Designing a small binder for a Clostridium acetyltransferase

Our target is spermine/spermidine acetyltransferase from Clostridium. Its site offers the exposed edge of a beta strand, a neighbouring helix and loops, with hydrophobic side chains bordered by charged ones.

The target sequence: MVGFLVYDYDEKLAGWSFSRFMIDIKYQNKGFGAKALERFLEFFRNKFPNQDLYTSVEIDNEVTIKLYEKYGFTKKDSFEYKIEETTCREFRMLKEAW

Our starting design, an 83-residue minibinder: MKRVKLIFGDDENGRFYFAEAEFSGPNSPELAEKLVDILEEYMKEGSSDIEKLREALEELAKEQDEEEAEVIRIFLQLLDAIR

Here is the predicted structure of the unmutated complex.
């Protein structure tokens, strides 16, 4: 098992979104992240044709941002939230229906 | 409704496998988070102890009603397939 993700319809965004995209640490930096994302996008398009797809990513996660941009996601907004004393900042990214 | 998609790695034959679990009951968001937490812990350890993962999933299933326990059994069946 290389990794997993969670996806669902997000009522606040009024659109589909995925989160918790994780690759097992022993498979990281071997191209499995790109393969997994590519296969998920193919699966999603086939199951939910003509739907936009959202995700989010921490603003300093350059590797993941570049990966998402490579597959057609663009930054649409940024947002902040606090967990305990820590401020977290993320980009909201969108891939328009394909 | 939460959908957890397991991503099986590319095997030596170039195959990429997906498995999907979908939670639809009133407690589905909470169950999905517990399942995700168990999977995250397993992945952070580098998938080193599949029997520990199995035990955690079995304990989670015991806490659920029949419908939700069946979803967890799907993941247990996938673990048998990757042994």
């Amino acid at each position: 098992m290389v990794g997993f993700l969670v996806y669902d319809y997000d009522e606040k965004l009024a659109g589909w979104s995925f989160s918790r995209f994780m690759i097992d640490i022993k498979y990281q930096n071997k191209g499995f992240g790109a393969k997994a994302l590519e296969r998920f996008l193919e699966f999603f398009r086939n199951k939910f044709p003509n739907q936009d797809l959202y995700t989010s990513v921490e603003i300093d996660n350059e590797v993941t941002i570049k990966l998402y941009e490579k597959y057609g996601f663009t930054k649409k907004d940024s947002f902040e939230y606090k967990i305990e004393e820590t401020t977290c900042r993320e980009f909201r990214m969108l891939k328009e229906a394909w | 409704m939460k959908r957890v998609k397991l991503i099986f790695g590319d095997d030596e034959n170039g195959r990429f496998y997906f498995a999907e679990a979908e939670f639809s009951g009133p407690n589905s968001p909470e169950l999905a988070e517990k399942l995700v937490d168990i999977l995250e812990e397993y992945m952070k350890e580098g998938s080193s102890d599949i029997e520990k993962l199995r035990e955690a999933l079995e304990e989670l299933a015991k806490e659920q009603d029949e419908e939700e326990a069946e979803v967890i059994r799907i993941f247990l069946q996938l673990l048998d397939a990757i042994r």

Every structure and binding effect here is a model's prediction, and none is an experimental finding. At the outset, the binder's first strand pairs with the target's strand, its second strand faces the target's helix, and its first helix covers target Phe4 and Met22. Each round mutates the best design so far and is judged against it.

1. Should we expect p.Gly9Tyr to boost binding? No, expect about the same. The binder's loop glycine only grazes target Met1 and Val2, whereas tyrosine reaches target Phe32. Aromatic rings often pair well, but this contact brings no clear gain, and we keep the starting design.

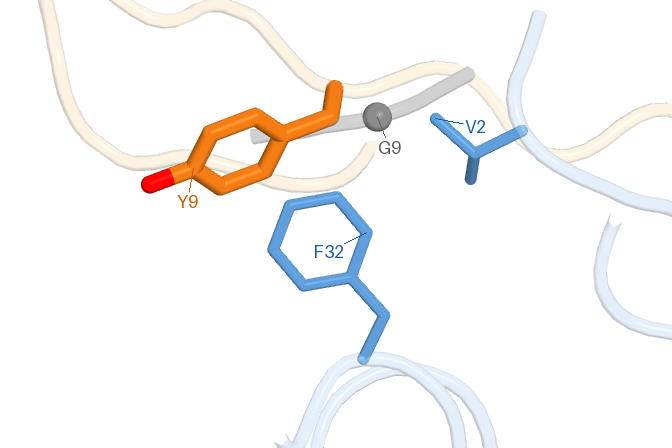
Binder p.Gly9Tyr beside target Val2 and Phe32, with the old residue gray, the new orange and the target blue. Each close-up shows one of several predicted models, with close polar atoms joined by dashes; some don't hold up in repeat predictions, and the text doesn't count them.

2. Do p.Phe16Glu, p.Glu40Val and p.Met43Asn together help, hurt or change nothing? They are predicted to hurt, and the model cannot place the variant reliably. Originally, binder Phe16 lies against the target helix, Glu40 forms a salt bridge with target Arg20, and Met43 nestles among target Met1, Phe4 and Met22. Losing either hydrophobic side chain or the charge pair could be responsible.

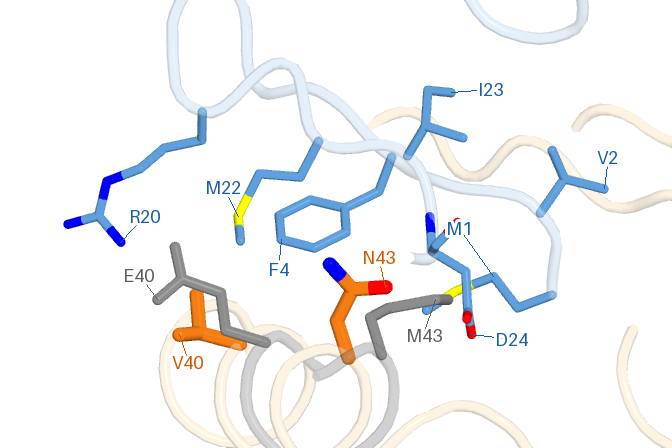
Binder p.Met43Asn and p.Glu40Val near target Met1, Phe4, Arg20 and Met22.

3. Does p.Phe16Trp strengthen binding? No, predicted binding stays about level. The larger ring keeps target Lys35 but exchanges target Ala36 and Arg39 for Val2 and Phe32, apparently an even trade.

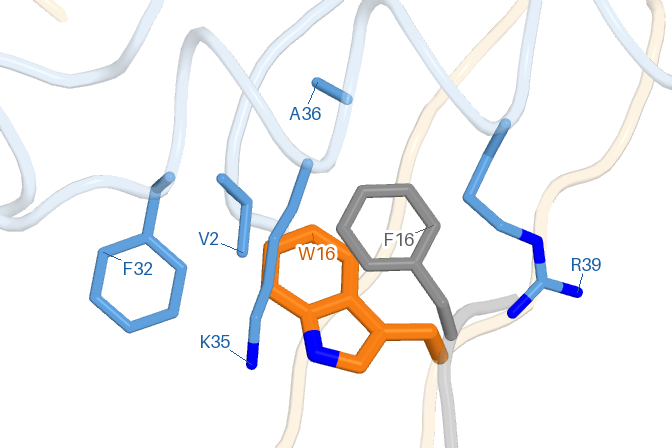
Binder p.Phe16Trp with target Val2, Phe32, Lys35, Ala36 and Arg39.

4. Are p.Lys2Ala, p.Leu6Met and p.Phe16Tyr likely to harm binding? Yes, harm is predicted, and no dependable arrangement emerges. Alanine shortens a side chain that meets target Asp8, methionine replaces a leucine hardly in contact, and tyrosine adds a hydroxyl by the target helix. We cannot separate their effects.

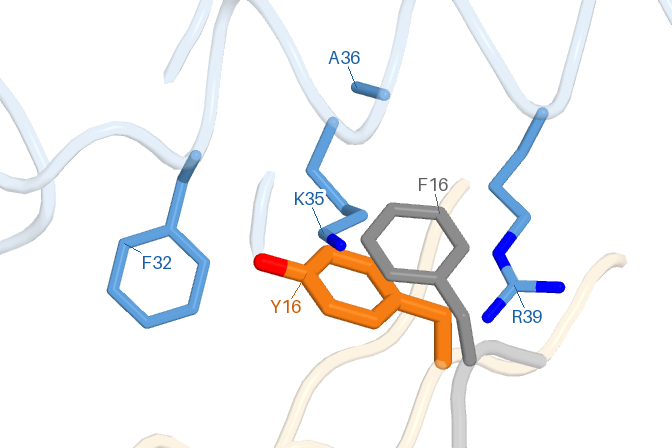
Binder p.Phe16Tyr with target Phe32, Lys35, Ala36 and Arg39.

5. Is the variant with p.Lys2Glu, p.Phe8Met and p.Tyr42Leu predicted to bind more strongly? No, it appears weaker, and its placement is uncertain. Glutamate might repel target Asp8, while the other mutations remove aromatic rings that rest on target Met1. Either could matter.

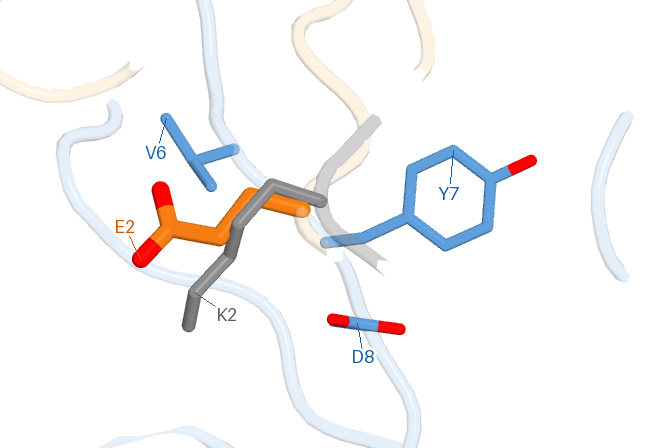
Binder p.Lys2Glu beside target Val6, Tyr7 and Asp8.

6. Should we expect a boost from p.Leu53Gln? No, expect a decline. Binder Leu53, in the second helix, has no lasting contact with the target, yet the variant finds no convincing fit. Contacts do not explain this; perhaps polar glutamine unsettles the binder's own fold.

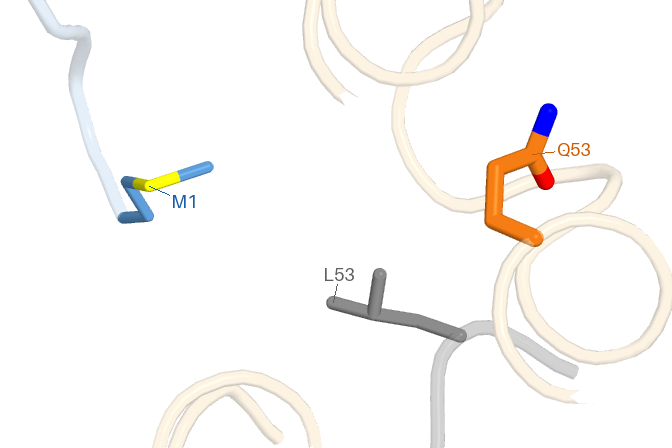
Binder p.Leu53Gln with target Met1.

7. How would you rate p.Glu20Leu: helpful, harmful or neutral? Harmful, the model predicts, with no settled position for the binder. From the second strand, glutamate makes a hydrogen bond to target Tyr7 and a salt bridge to target Lys47. Leucine's side chain can make neither, which plausibly explains the decline.

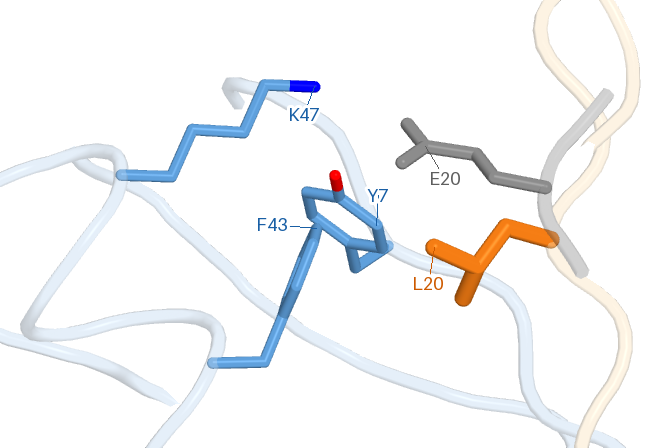
Binder p.Glu20Leu, laid onto the earlier design's pose, near target Tyr7, Phe43 and Lys47.

8. Does p.Met43Leu tighten the binder's hold? No, computed binding is much the same. Like methionine, leucine touches target Met1, Gly3, Phe4, Met22 and Asp24, and the backbone hydrogen bond to target Ile25 survives. This pocket seems to accept either hydrophobic side chain.

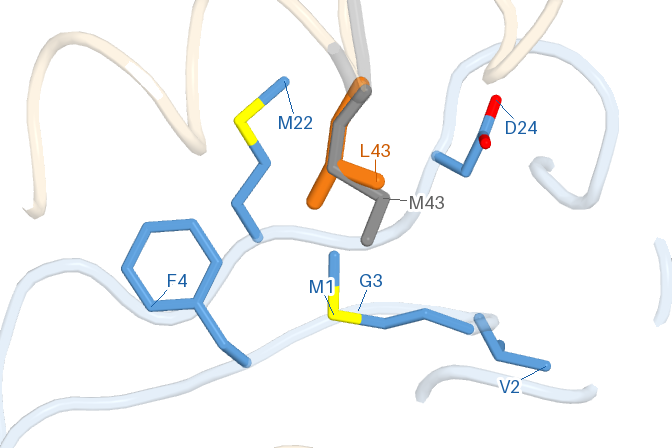
Binder p.Met43Leu among target Met1, Gly3, Phe4, Met22 and Asp24.

9. Is p.Val4Leu likely to be harmful? No, it is predicted to be neutral. Valine in the binder's first strand skims target Phe4, Leu5 and Val6. The longer leucine settles against that Val6 without evident benefit, so the starting design remains the best design so far.

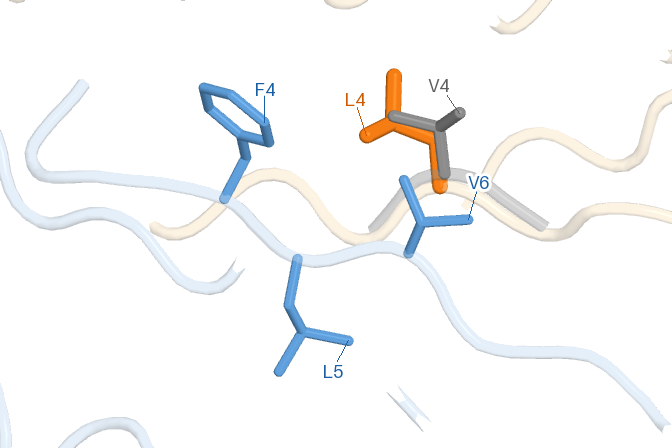
Binder p.Val4Leu opposite target Phe4, Leu5 and Val6.

10. Is the variant with p.Lys5Leu, p.Leu6Val and p.Asp11Pro predicted to bind more strongly? Yes, far more strongly. Binder position 5 keeps its backbone bond to target Leu5 and its contacts with target Tyr7 and Phe43, and now also presses against target Leu5 and Phe40. Binder Val6 engages target Met1 as binder Phe8 lets go. Proline, replacing an aspartate with no regular partner, meets target Val2, Tyr27 and Phe32. Covering more hydrophobic surface probably helps, though no single mutation can claim the credit. All three carry forward.

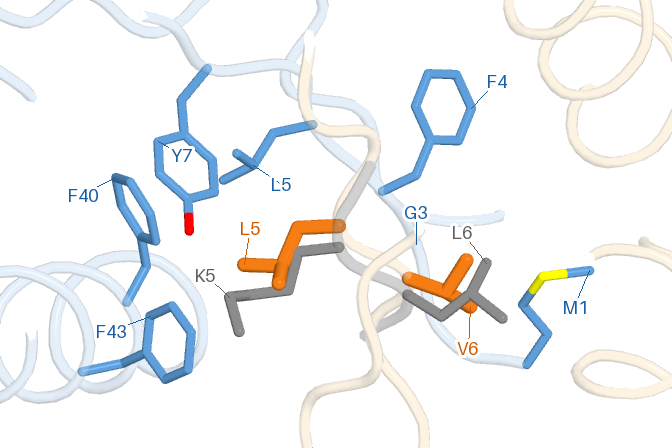
Binder p.Lys5Leu and p.Leu6Val with target Met1, Leu5, Tyr7, Phe40 and Phe43.

11. Should we expect p.Arg3Phe to improve binding? No, expect it to fall. Arginine sits near the like charge of target Lys47, but it also lies against target Tyr7 and pairs with its backbone. With phenylalanine, those Tyr7 interactions fade, as does the bond from binder Met43 to target Ile25. These losses seem to outweigh any relief from repulsion.

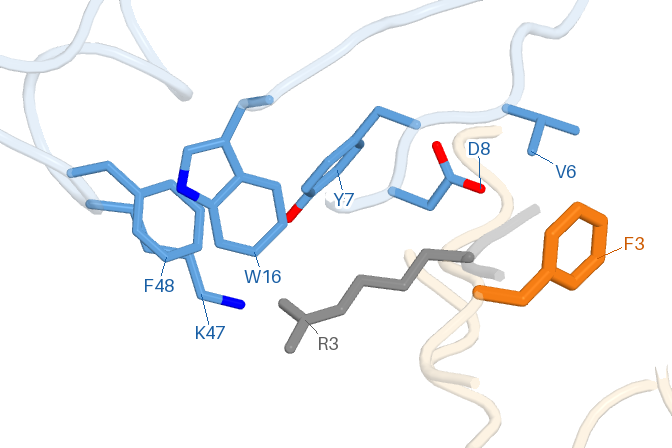
Binder p.Arg3Phe near target Val6, Tyr7, Asp8 and Lys47.

12. Does p.Lys2Pro help, hurt or make no difference? It is predicted to be neutral. Proline still touches target Asp8 but gives up the salt bridge, while the backbone of binder Met1 gains a hydrogen bond to that aspartate, perhaps compensating. We keep lysine.

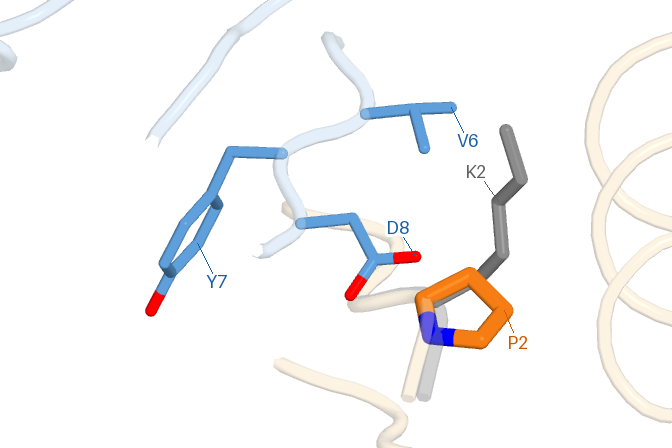
Binder p.Lys2Pro beside target Val6, Tyr7 and Asp8.

13. Does p.Met1Ser strengthen binding? Yes, predicted binding improves. At the binder's tip, both methionine and serine merely brush target Tyr7 and Asp8, so the contacts leave the gain unexplained. Serine joins the best design so far.

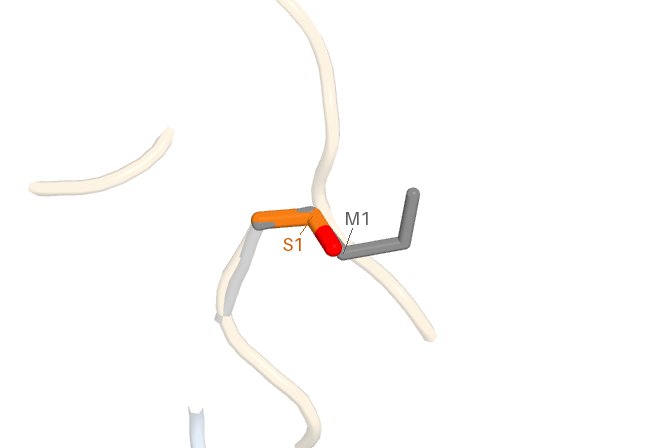
Binder p.Met1Ser, with no target residue close enough to draw.

14. Are p.Glu20His, p.Glu33Val and p.Met43Arg likely to be harmful? Yes, a large loss is predicted. Histidine keeps the hydrogen bond to target Tyr7 but loses the salt bridge to target Lys47, and valine loses the one to target Arg20. Arginine brings charge into a largely hydrophobic pocket, bonding to the backbone of target Ile23 while the link to Ile25 disappears. Any of these could contribute.

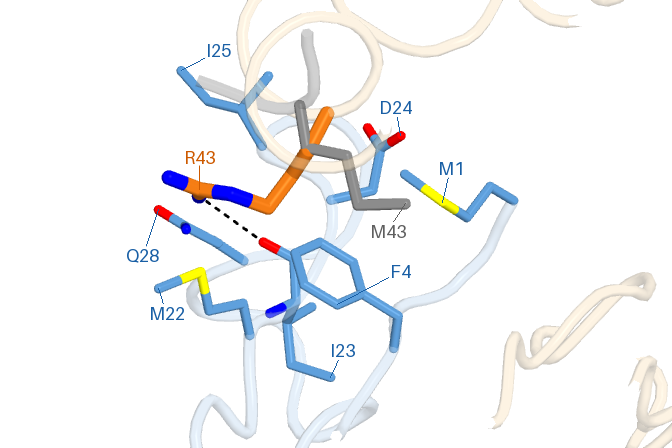
Binder p.Met43Arg among target Met1, Phe4, Met22, Ile23, Asp24 and Ile25.

15. Is p.Phe16Trp, made in the present design, predicted to give stronger binding? No, it appears weaker. Tryptophan retains target Phe32, Lys35, Ala36 and Arg39 and adds Val2, but binder Ile7 slips off target Val2 and Phe4. The same mutation is neutral in round 3, so perhaps the revised interface has less room for it.

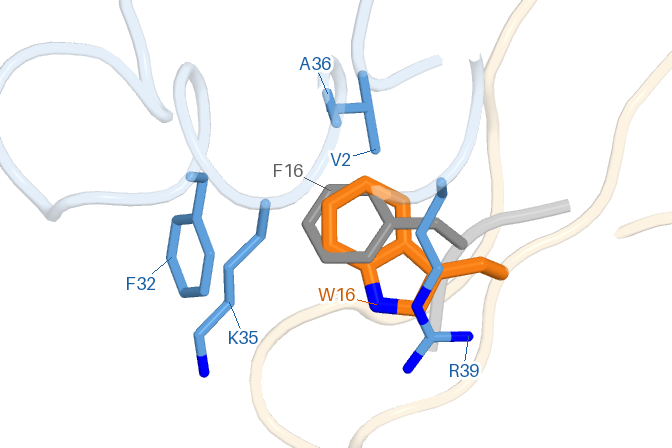
Binder p.Phe16Trp beside target Val2, Phe32, Lys35, Ala36 and Arg39.

16. Should we expect a boost from p.Phe8Ile, p.Tyr42Leu and p.Lys44Trp? No, expect a decline. Binder position 8 stays marginal, and tryptophan adds target Ile25 to lysine's contact with target Met22, but leucine loses tyrosine's grip on target Met1. Round 5 also includes p.Tyr42Leu, making it a suspect, though neither round isolates it.

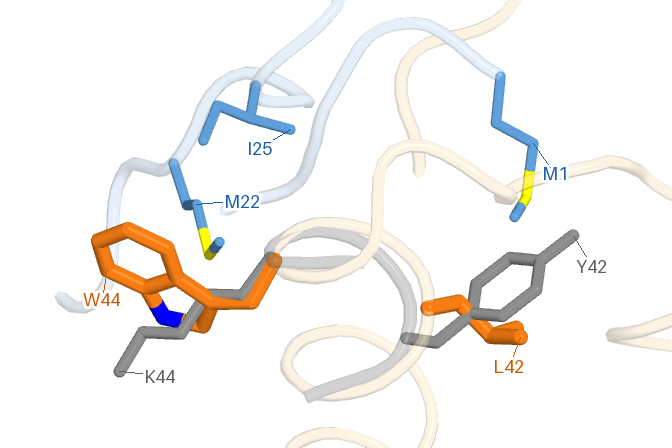
Binder p.Lys44Trp and p.Tyr42Leu with target Met1, Met22 and Ile25.

17. How would you rate p.Gly9Glu: helpful, harmful or neutral? It is predicted to hurt badly. Glycine scarcely meets target Val2; glutamate reaches target Phe32, while binder Pro11 loses target Val2 and binder Ile7 loses target Phe4. Tyrosine is tolerated here in round 1, so the trouble may be charge beside a hydrophobic patch, or a loop less forgiving now that it contains proline.

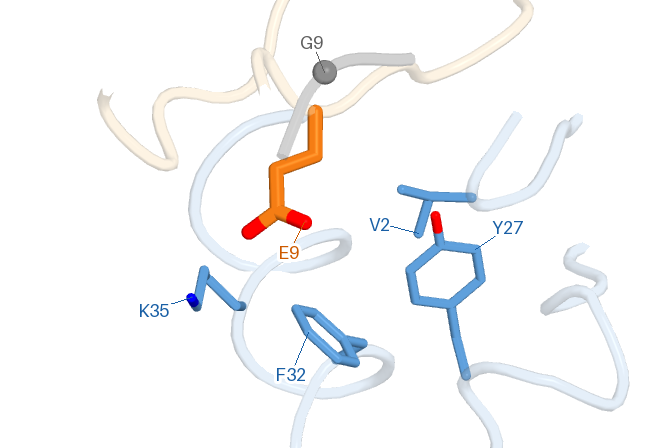
Binder p.Gly9Glu near target Val2, Tyr27, Phe32 and Lys35.

18. Does p.Ile7Pro strengthen binding? No, modelled binding becomes much weaker. Isoleucine makes backbone hydrogen bonds with target Val2 and Gly3 and lies against both, along with target Phe4. Proline touches only target Met1. Lacking an amide hydrogen and constraining the backbone, it probably breaks the strand pairing here.

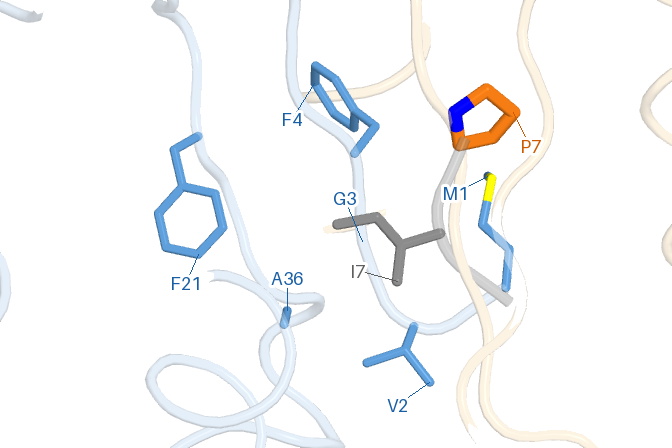
Binder p.Ile7Pro with target Met1, Val2, Gly3 and Phe4.

19. Is p.Val36Ala likely to harm binding? No, a benefit is predicted. In the binder's first helix, alanine keeps target Phe4 and Arg20 but releases target Val6, and the backbone of binder Gly46 gains a hydrogen bond to target Lys26. The smaller side chain may let the helix seat more comfortably. We keep it.

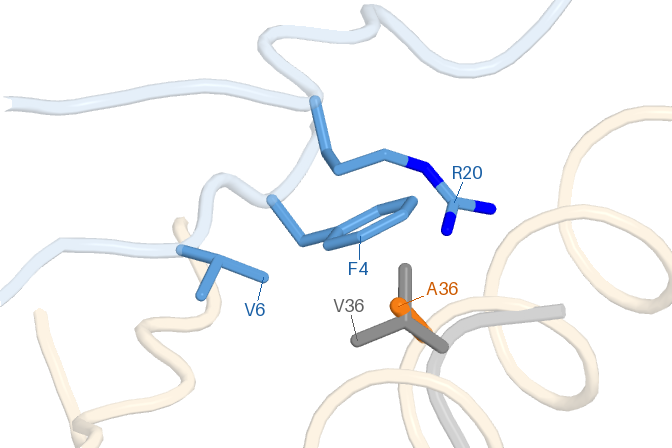
Binder p.Val36Ala facing target Phe4, Val6 and Arg20.

The best design overall carries p.Met1Ser, p.Lys5Leu, p.Leu6Val, p.Asp11Pro and p.Val36Ala. It is predicted to bind far better than the start, with a confidently modelled interface.

Its sequence: SKRVLVIFGDPENGRFYFAEAEFSGPNSPELAEKLADILEEYMKEGSSDIEKLREALEELAKEQDEEEAEVIRIFLQLLDAIR

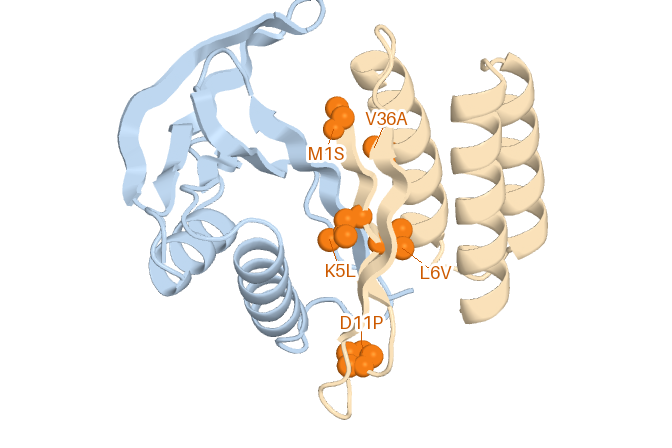
The whole complex, with the target pale blue, the binder pale orange and side chains that differ from the start as orange spheres.

So what does this target want? The predictions favor a binder strand whose positions 3, 5 and 7 pair with the target's backbone, carrying arginine, leucine and isoleucine. They favor hydrophobic cover around it: as a group, binder Leu5, Val6 and Pro11 reach target Met1 and the nearby aromatic rings, while binder Phe16 and Phe18 lie along the target helix. On the binder's first helix, small alanine suits position 36, and methionine or leucine suits 43.

At the rim, the predictions favor binder Glu20 facing target Tyr7 and Lys47. Binder Glu33, Asp37 and Glu40 pair with target Arg20, although none is tested alone. The predictions argue against proline at binder position 7, glutamate at 9, phenylalanine at 3, leucine at 20 and glutamine at 53, and they give no reason to enlarge the ring at 16.